Client: What is the target, and where does the nanobody sit?

Consultant: It is subunit IIA of a PTS fructose transporter from Gammaproteobacteria, and the site spans helices and adjoining loops. All structures and effects here come from computed predictions, not measurements.

Client: The target sequence is MAVNLLLVTHGRIGAEILDSARATFGGELPMLCNSVPISHDCEPDTVIAEIQRLVDALADNTELLILTDLYGATPCNITHHYAHHAKINIIAGVNLPMVIRLLNYSHASTDELINKAISGGREGILVV

The starting nanobody is QVQLVESGGGLVQAGASLRLSCAASGSINDDDVVYVGWYRQAPGKQRELVAAIWVDSGYINYADSVKGRFTISRDRAKNMVYLQMNSLKPEDTAVYYCNFRFEVGPLFYNSWGQGTQVTVSS

Computed backbone of the complex, before any changes:
Amino acid sequence: MAVNLLLVTHGRIGAEILDSARATFGGELPMLCNSVPISHDCEPDTVIAEIQRLVDALADNTELLILTDLYGATPCNITHHYAHHAKINIIAGVNLPMVIRLLNYSHASTDELINKAISGGREGILVV
Amino acid sequence: QVQLVESGGGLVQAGASLRLSCAASGSINDDDVVYVGWYRQAPGKQRELVAAIWVDSGYINYADSVKGRFTISRDRAKNMVYLQMNSLKPEDTAVYYCNFRFEVGPLFYNSWGQGTQVTVSS
């Protein structure tokens, strides 16, 4: 069972997180990762259509983990369209530590990846 | 404290082979290692990825310029990482650095070796 990542965020937040992860490792990542940027005045149906193309392209035995930024904001609300889809799980509050943790465990089950995302995101916030 | 020591570099002619070794020593817990890799830096260039192993998945990444010629491998029991370099070209001339990346609870950290020089003459 493989898991793909999709970052759905205000503007380029998701794209910049993925670019930073790629730069950190200097090459291809061990998971398929995409981002969809949301503008302030987006048309939700257009964004849903773009996400739907990615969902339709999922290979057999592949699930999608959607990472949004702010809970209750437009990116998260648009992805709620998929809240009951059998192969899709949604996490709000994405940050770079969360994504790095997921990449380190890319072959884990979806349930384990969800746990890794939550712990990675929270534990990555430290007083230094 | 983890220390990495590279060896196996040297001066060779184009077309030759070399095998680089990276020995990890000190207080190392193998279960904490999430990524091992080789990077290189030629004079006046930025450091670039050569090859890496993502430990949990087993995914191996090679730079396009070395695919088919270089092979990364790991001996976990000996805490060793290797880079077999075949069909060497002058453009492979660089200092080669070993990199281990660790995850210990909430902490991510890196260890780097001091580097080993590889020089390929035409």

Numbering runs sequentially along each chain. Round one puts aspartate in place of Gly105 and tyrosine in place of Phe108, both in CDR3. What happens?

Consultant: The glycine backbone hydrogen-bonds to target Arg101, while the phenylalanine touches that arginine and target Ile100. Predicted affinity decreases sharply, and no reliable pose emerges. Added bulk or polarity may fit poorly here.

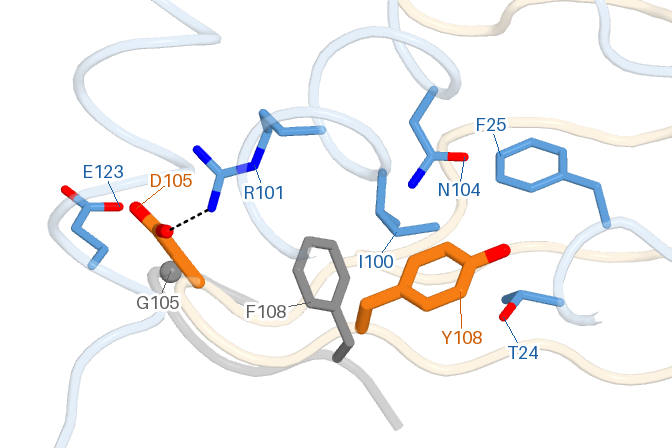
Aspartate 105 and tyrosine 108 near target Ile100 and Arg101, with old side chains gray, new ones orange and target residues blue. Each close-up shows one of several predicted models, with close polar atoms joined by dashes; the description keeps to bonds found in a majority of the models.

Client: What about phenylalanine in place of Tyr35, serine in place of Asp56 and serine in place of Val104?

Consultant: Tyr35, in CDR1, touches target Phe25 and hydrogen-bonds to its backbone. Asp56, in CDR2, meets target Tyr105, and Val104, in CDR3, has no lasting contact. Predicted affinity decreases. The pose is uncertain, so contacts cannot explain why.

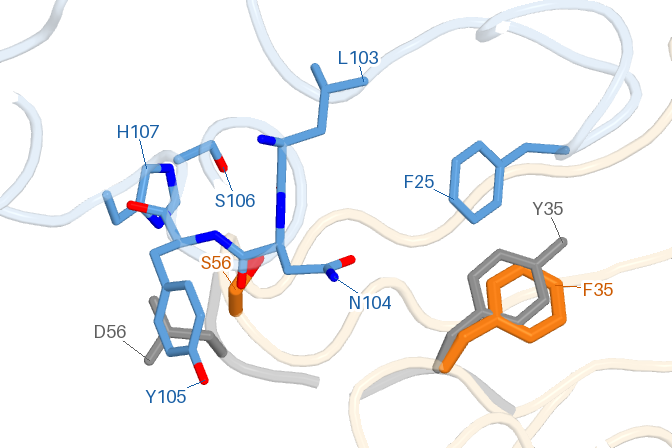
Phenylalanine 35 and serine 56, overlaid on the parent's pose near target Phe25 and Tyr105.

Client: And asparagine in place of both Ser57 and Pro106?

Consultant: Ser57 rests against target His107 and bonds to it through the backbone, while Pro106 touches target Glu123. There is a large decrease in predicted affinity, with no dependable pose. Crowding at 57 or a loosened CDR3 could be responsible.

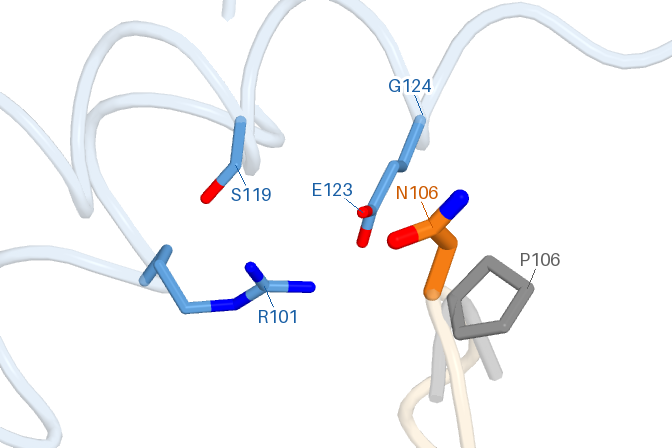
Asparagine 106, overlaid on the parent's pose near target Glu123 and Gly124.

Client: Round four has leucine in place of both Tyr59 and Phe108.

Consultant: Tyr59 hydrogen-bonds to target Glu28 and lies against Pro30, and Phe108 touches target Ile100 and Arg101. Predicted affinity decreases, and the binder's placement is unclear. Leucine offers neither a hydroxyl nor a flat ring, and either loss may matter.

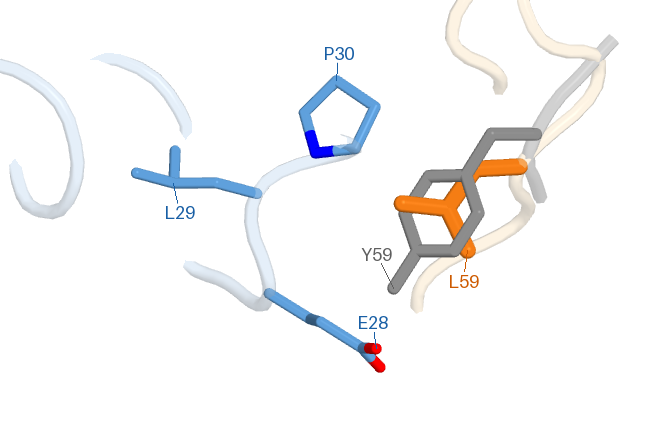
Leucine in place of Tyr59, beside target Glu28 and Pro30.

Client: Next come alanine in place of Val55, serine in place of Asp56 and isoleucine in place of the binder's Arg101.

Consultant: Val55 makes no stable contact, Asp56 touches target Tyr105, and the arginine lies on target Phe25 while bonding to the Thr24 backbone. Predicted affinity increases greatly, making this the parent. Ile101 keeps the Phe25 contact, Ser56 meets target Asn104, and Ala55 stays uninvolved. Framework Tyr39 switches its backbone partner from target Phe25 to Gly26, while binder Asn61 and Glu103 each lose a hydrogen bond. A nonpolar side chain plausibly suits Phe25 better than a charged one, though no change is isolated.

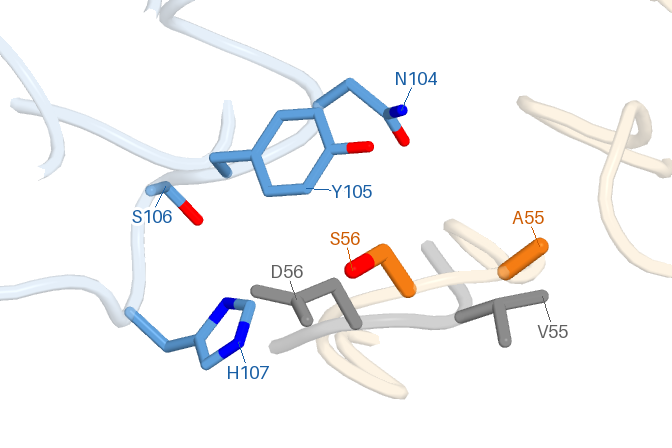
Alanine 55 and serine 56 near target Asn104 and Tyr105.

Client: How about valine in place of Ser57 and serine in place of Asn61?

Consultant: These CDR2 residues touch target His107 and Glu28, respectively. Predicted affinity decreases steeply, without a trustworthy pose. Branched valine may crowd the histidine, or serine may fall short of the glutamate.

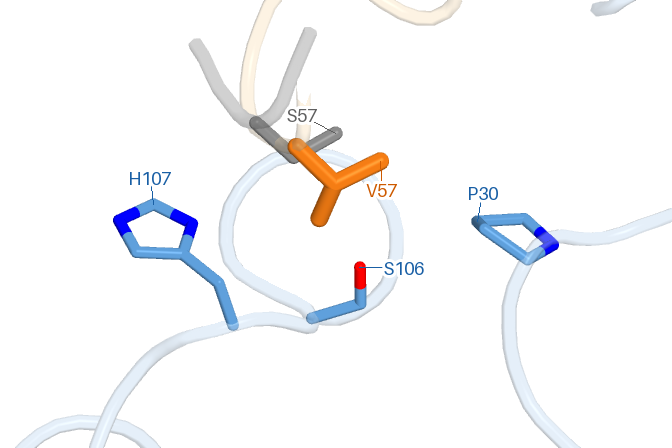
Valine in place of Ser57, near target Ser106 and His107.

Client: Round seven puts histidine in place of Tyr35, isoleucine in place of Gly105 and lysine in place of Pro106.

Consultant: Tyr35 touches and bonds to target Phe25, Gly105 grazes target Arg101 and Glu123, and Pro106 meets target Glu123 and Leu126. The decrease in predicted affinity is large. His35 keeps the contact without the bond, Ile105 finds no steady partner, and Lys106 touches what proline did. Binder Tyr39 loses target Gly26. Histidine may be too polar for Phe25, or the CDR3 turn may need glycine's flexibility.

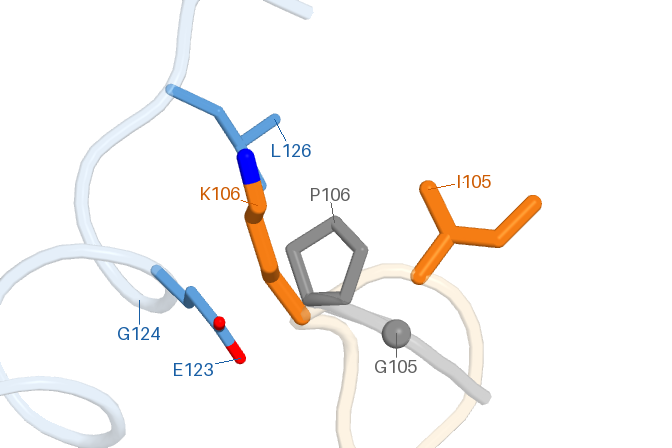
Isoleucine 105 and lysine 106 near target Glu123 and Leu126.

Client: What of tyrosine in place of Asn61, lysine in place of Ile101 and tyrosine in place of Gly105?

Consultant: The old residues touch target Glu28, Phe25 and, faintly, Arg101 and Glu123, in that order. Predicted affinity decreases heavily. In a different pose, Tyr61 meets target His107, Lys101 bonds to target Asn104, and binder Tyr105 bonds to the backbones of target Gly120 and Gly124. These new bonds apparently cannot make up for the original fit.

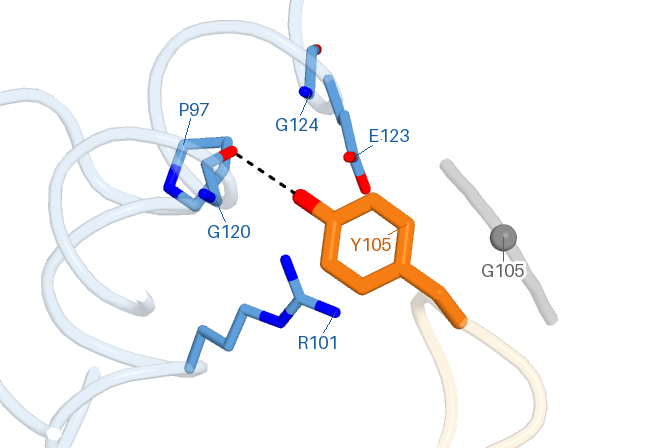
Tyrosine in place of Gly105, near target Gly120, Glu123 and Gly124.

Client: And phenylalanine in place of Trp54, with arginine in place of Ile101?

Consultant: Trp54, in CDR2, spans target Phe25, Pro30, Leu103 and Asn104, and Ile101 also touches Phe25. Again predicted affinity decreases sharply. The pose shifts: Phe54 gains target His107 but leaves Phe25 and Leu103, and binder Tyr35 loses Phe25 too, although the restored arginine bonds to its backbone. The smaller ring probably covers this nonpolar patch less well, but the arginine may share the blame.

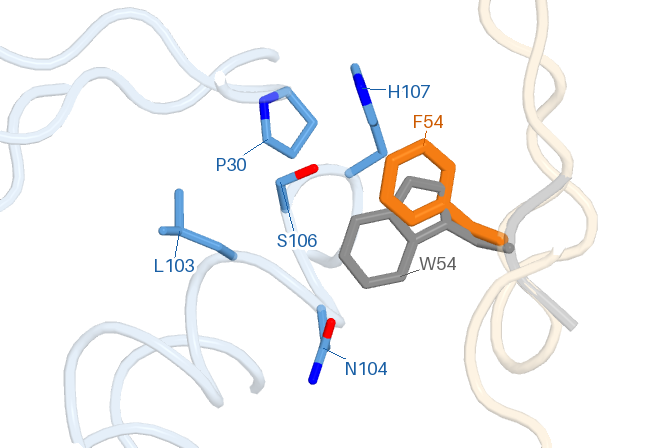
Phenylalanine in place of Trp54 near target Pro30, Asn104 and His107, with the parent overlaid on the new pose.

Client: Round ten has phenylalanine in place of Tyr35 and serine in place of Val104.

Consultant: Tyr35 still touches target Phe25 and bonds to its backbone, and Val104 has no lasting partner. Predicted affinity increases, and this becomes the parent. Phe35 keeps the ring contact, Ser104 stays free, and Ile101 gains target Thr24, while Ser56 and Pro106 each lose a contact. The hydroxyl seems dispensable. All three changes from round two are now present, so their effect appears to depend on having Ala55, Ile101 or both.

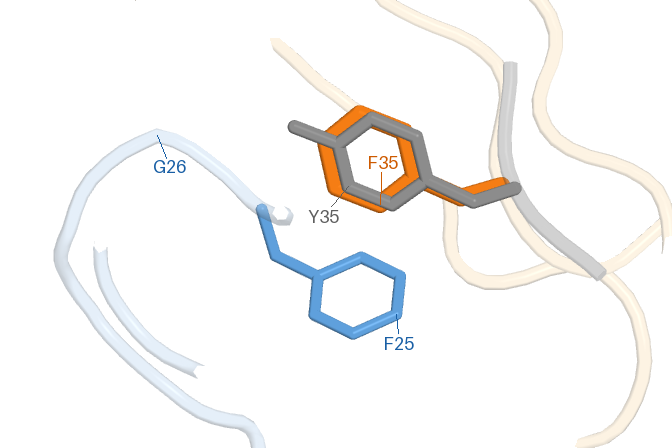
Phenylalanine in place of Tyr35, beside target Phe25 and Gly26.

Client: What follows from arginine in place of Phe35, tyrosine in place of Trp54 and glutamate in place of Ser56?

Consultant: Both rings touch target Phe25, with Trp54 also reaching Pro30 and Leu103. Ser56 brushes target Asn104, Tyr105 and His107. Predicted affinity decreases substantially, and no pose is convincing. Added charge and a smaller ring probably disrupt the nonpolar cluster.

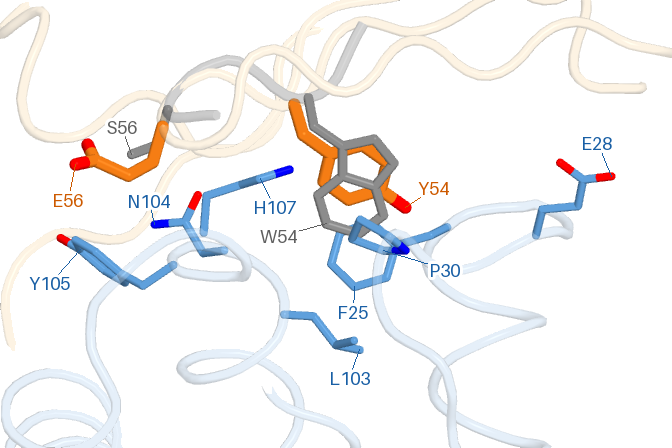
Tyrosine 54 and glutamate 56 near target Phe25, Pro30 and Asn104.

Client: Round twelve puts asparagine in place of Ser56, leucine in place of Glu103 and alanine in place of Pro106.

Consultant: Ser56 makes only those light contacts, Glu103 forms a salt bridge with target Arg101, and Pro106 touches target Leu126. An increase in predicted affinity makes this the parent. Asn56 lies against target Asn104 and Tyr105, bonding to the former through its backbone, and Ser57 gains bonds to target Asn104 and Ser106. Binder Leu103 meets target Ile100, and Ala106 meets target Gly124. Better CDR2 bonding and nonpolar contact may together outweigh losing the salt bridge and a Gly105 backbone bond.

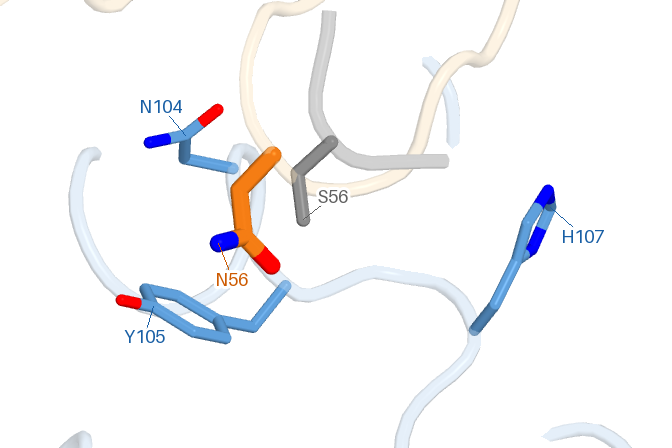
Asparagine in place of Ser56, near target Asn104, Tyr105 and His107.

Client: How about asparagine in place of Trp54, lysine in place of Ile101 and aspartate in place of Leu103?

Consultant: Trp54 covers the patch around target Phe25, Ile101 touches target Thr24 and Phe25, and Leu103 touches target Ile100. Predicted affinity decreases markedly, leaving no credible pose. Three nonpolar side chains turn polar or charged, which likely makes them costly to bury.

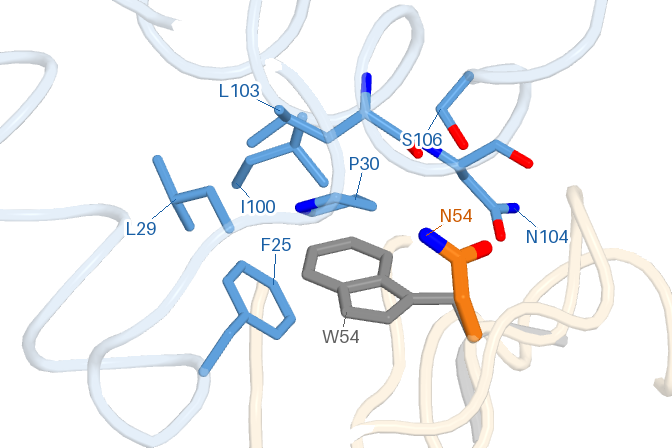
Asparagine 54, overlaid on the parent's pose near target Phe25, Pro30 and Leu103.

Client: And leucine in place of Val34, glutamate in place of Phe35 and tyrosine in place of Ser57?

Consultant: Val34 touches target Phe25 and Asn104, Phe35 touches Phe25, and Ser57 bonds to target Asn104 and Ser106 beside His107. A large decrease in predicted affinity follows, with the pose unresolved. Charge beside Phe25 or extra bulk at 34 or 57 could explain it.

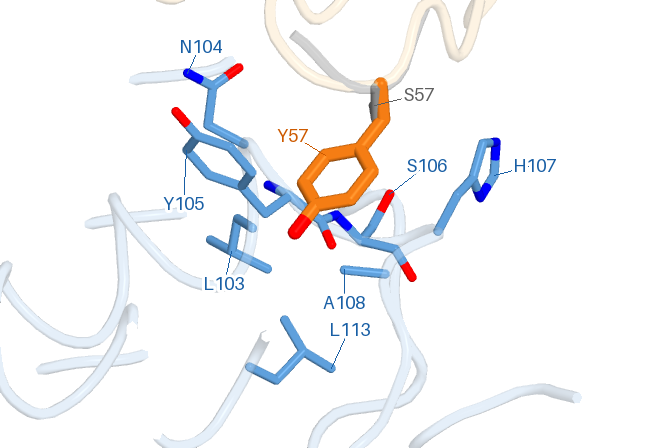
Tyrosine 57, overlaid on the parent's pose near target Asn104, Ser106 and His107.

Client: What about aspartate in place of Phe35, serine in place of Tyr59 and leucine in place of Ile101?

Consultant: Phe35 and Ile101 flank target Phe25, and Tyr59 engages target Glu28 and Pro30. Predicted affinity decreases greatly, with no reliable placement. Losing two rings seems a likelier cause than the conservative leucine, but they cannot be separated.

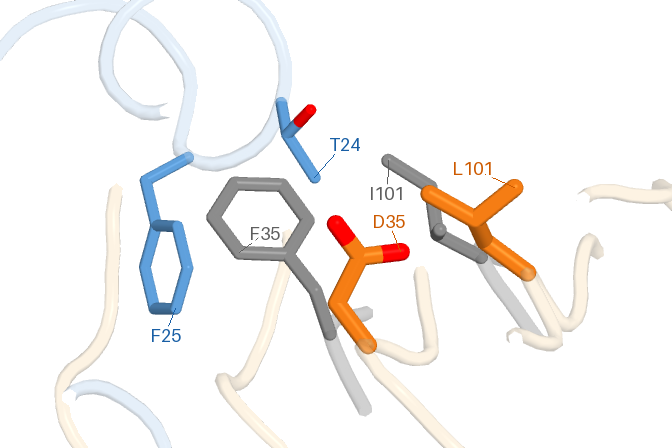
Aspartate 35 and leucine 101 near target Thr24 and Phe25.

Client: Which design is best overall?

Consultant: The one from round twelve, with predicted affinity far above the start and a confidently modelled interface. It carries Phe35, Ala55, Asn56, Ile101, Leu103, Ser104 and Ala106.

Its sequence is QVQLVESGGGLVQAGASLRLSCAASGSINDDDVVFVGWYRQAPGKQRELVAAIWANSGYINYADSVKGRFTISRDRAKNMVYLQMNSLKPEDTAVYYCNFIFLSGALFYNSWGQGTQVTVSS

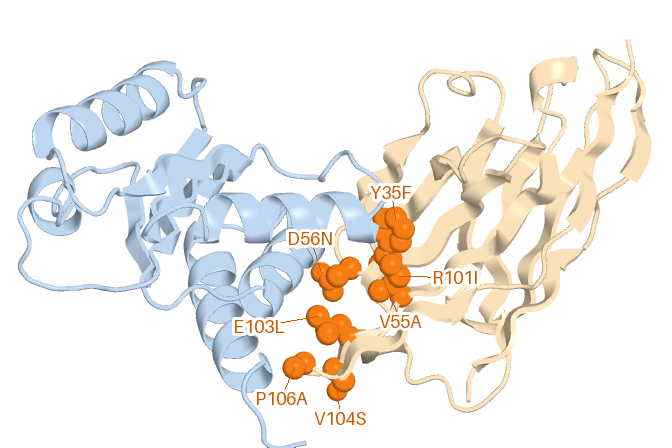
The final complex, with the target pale blue, the binder pale orange and side chains that differ from the start as orange spheres.

Client: So what does this target want?

Consultant: The predictions favor nonpolar side chains around target Phe25: valine at binder position 34, phenylalanine at 35, tryptophan at 54 and isoleucine at 101, with leucine at 103 against target Ile100. They favor Asn56 and a small Ser57 bonding along the target stretch from Asn104 to His107, and Tyr59 against target Glu28 and Pro30. They disfavor charge near Phe25, smaller residues at 54 or 59, and added bulk at 57 or Gly105. Since every round combines changes, each single preference remains an inference.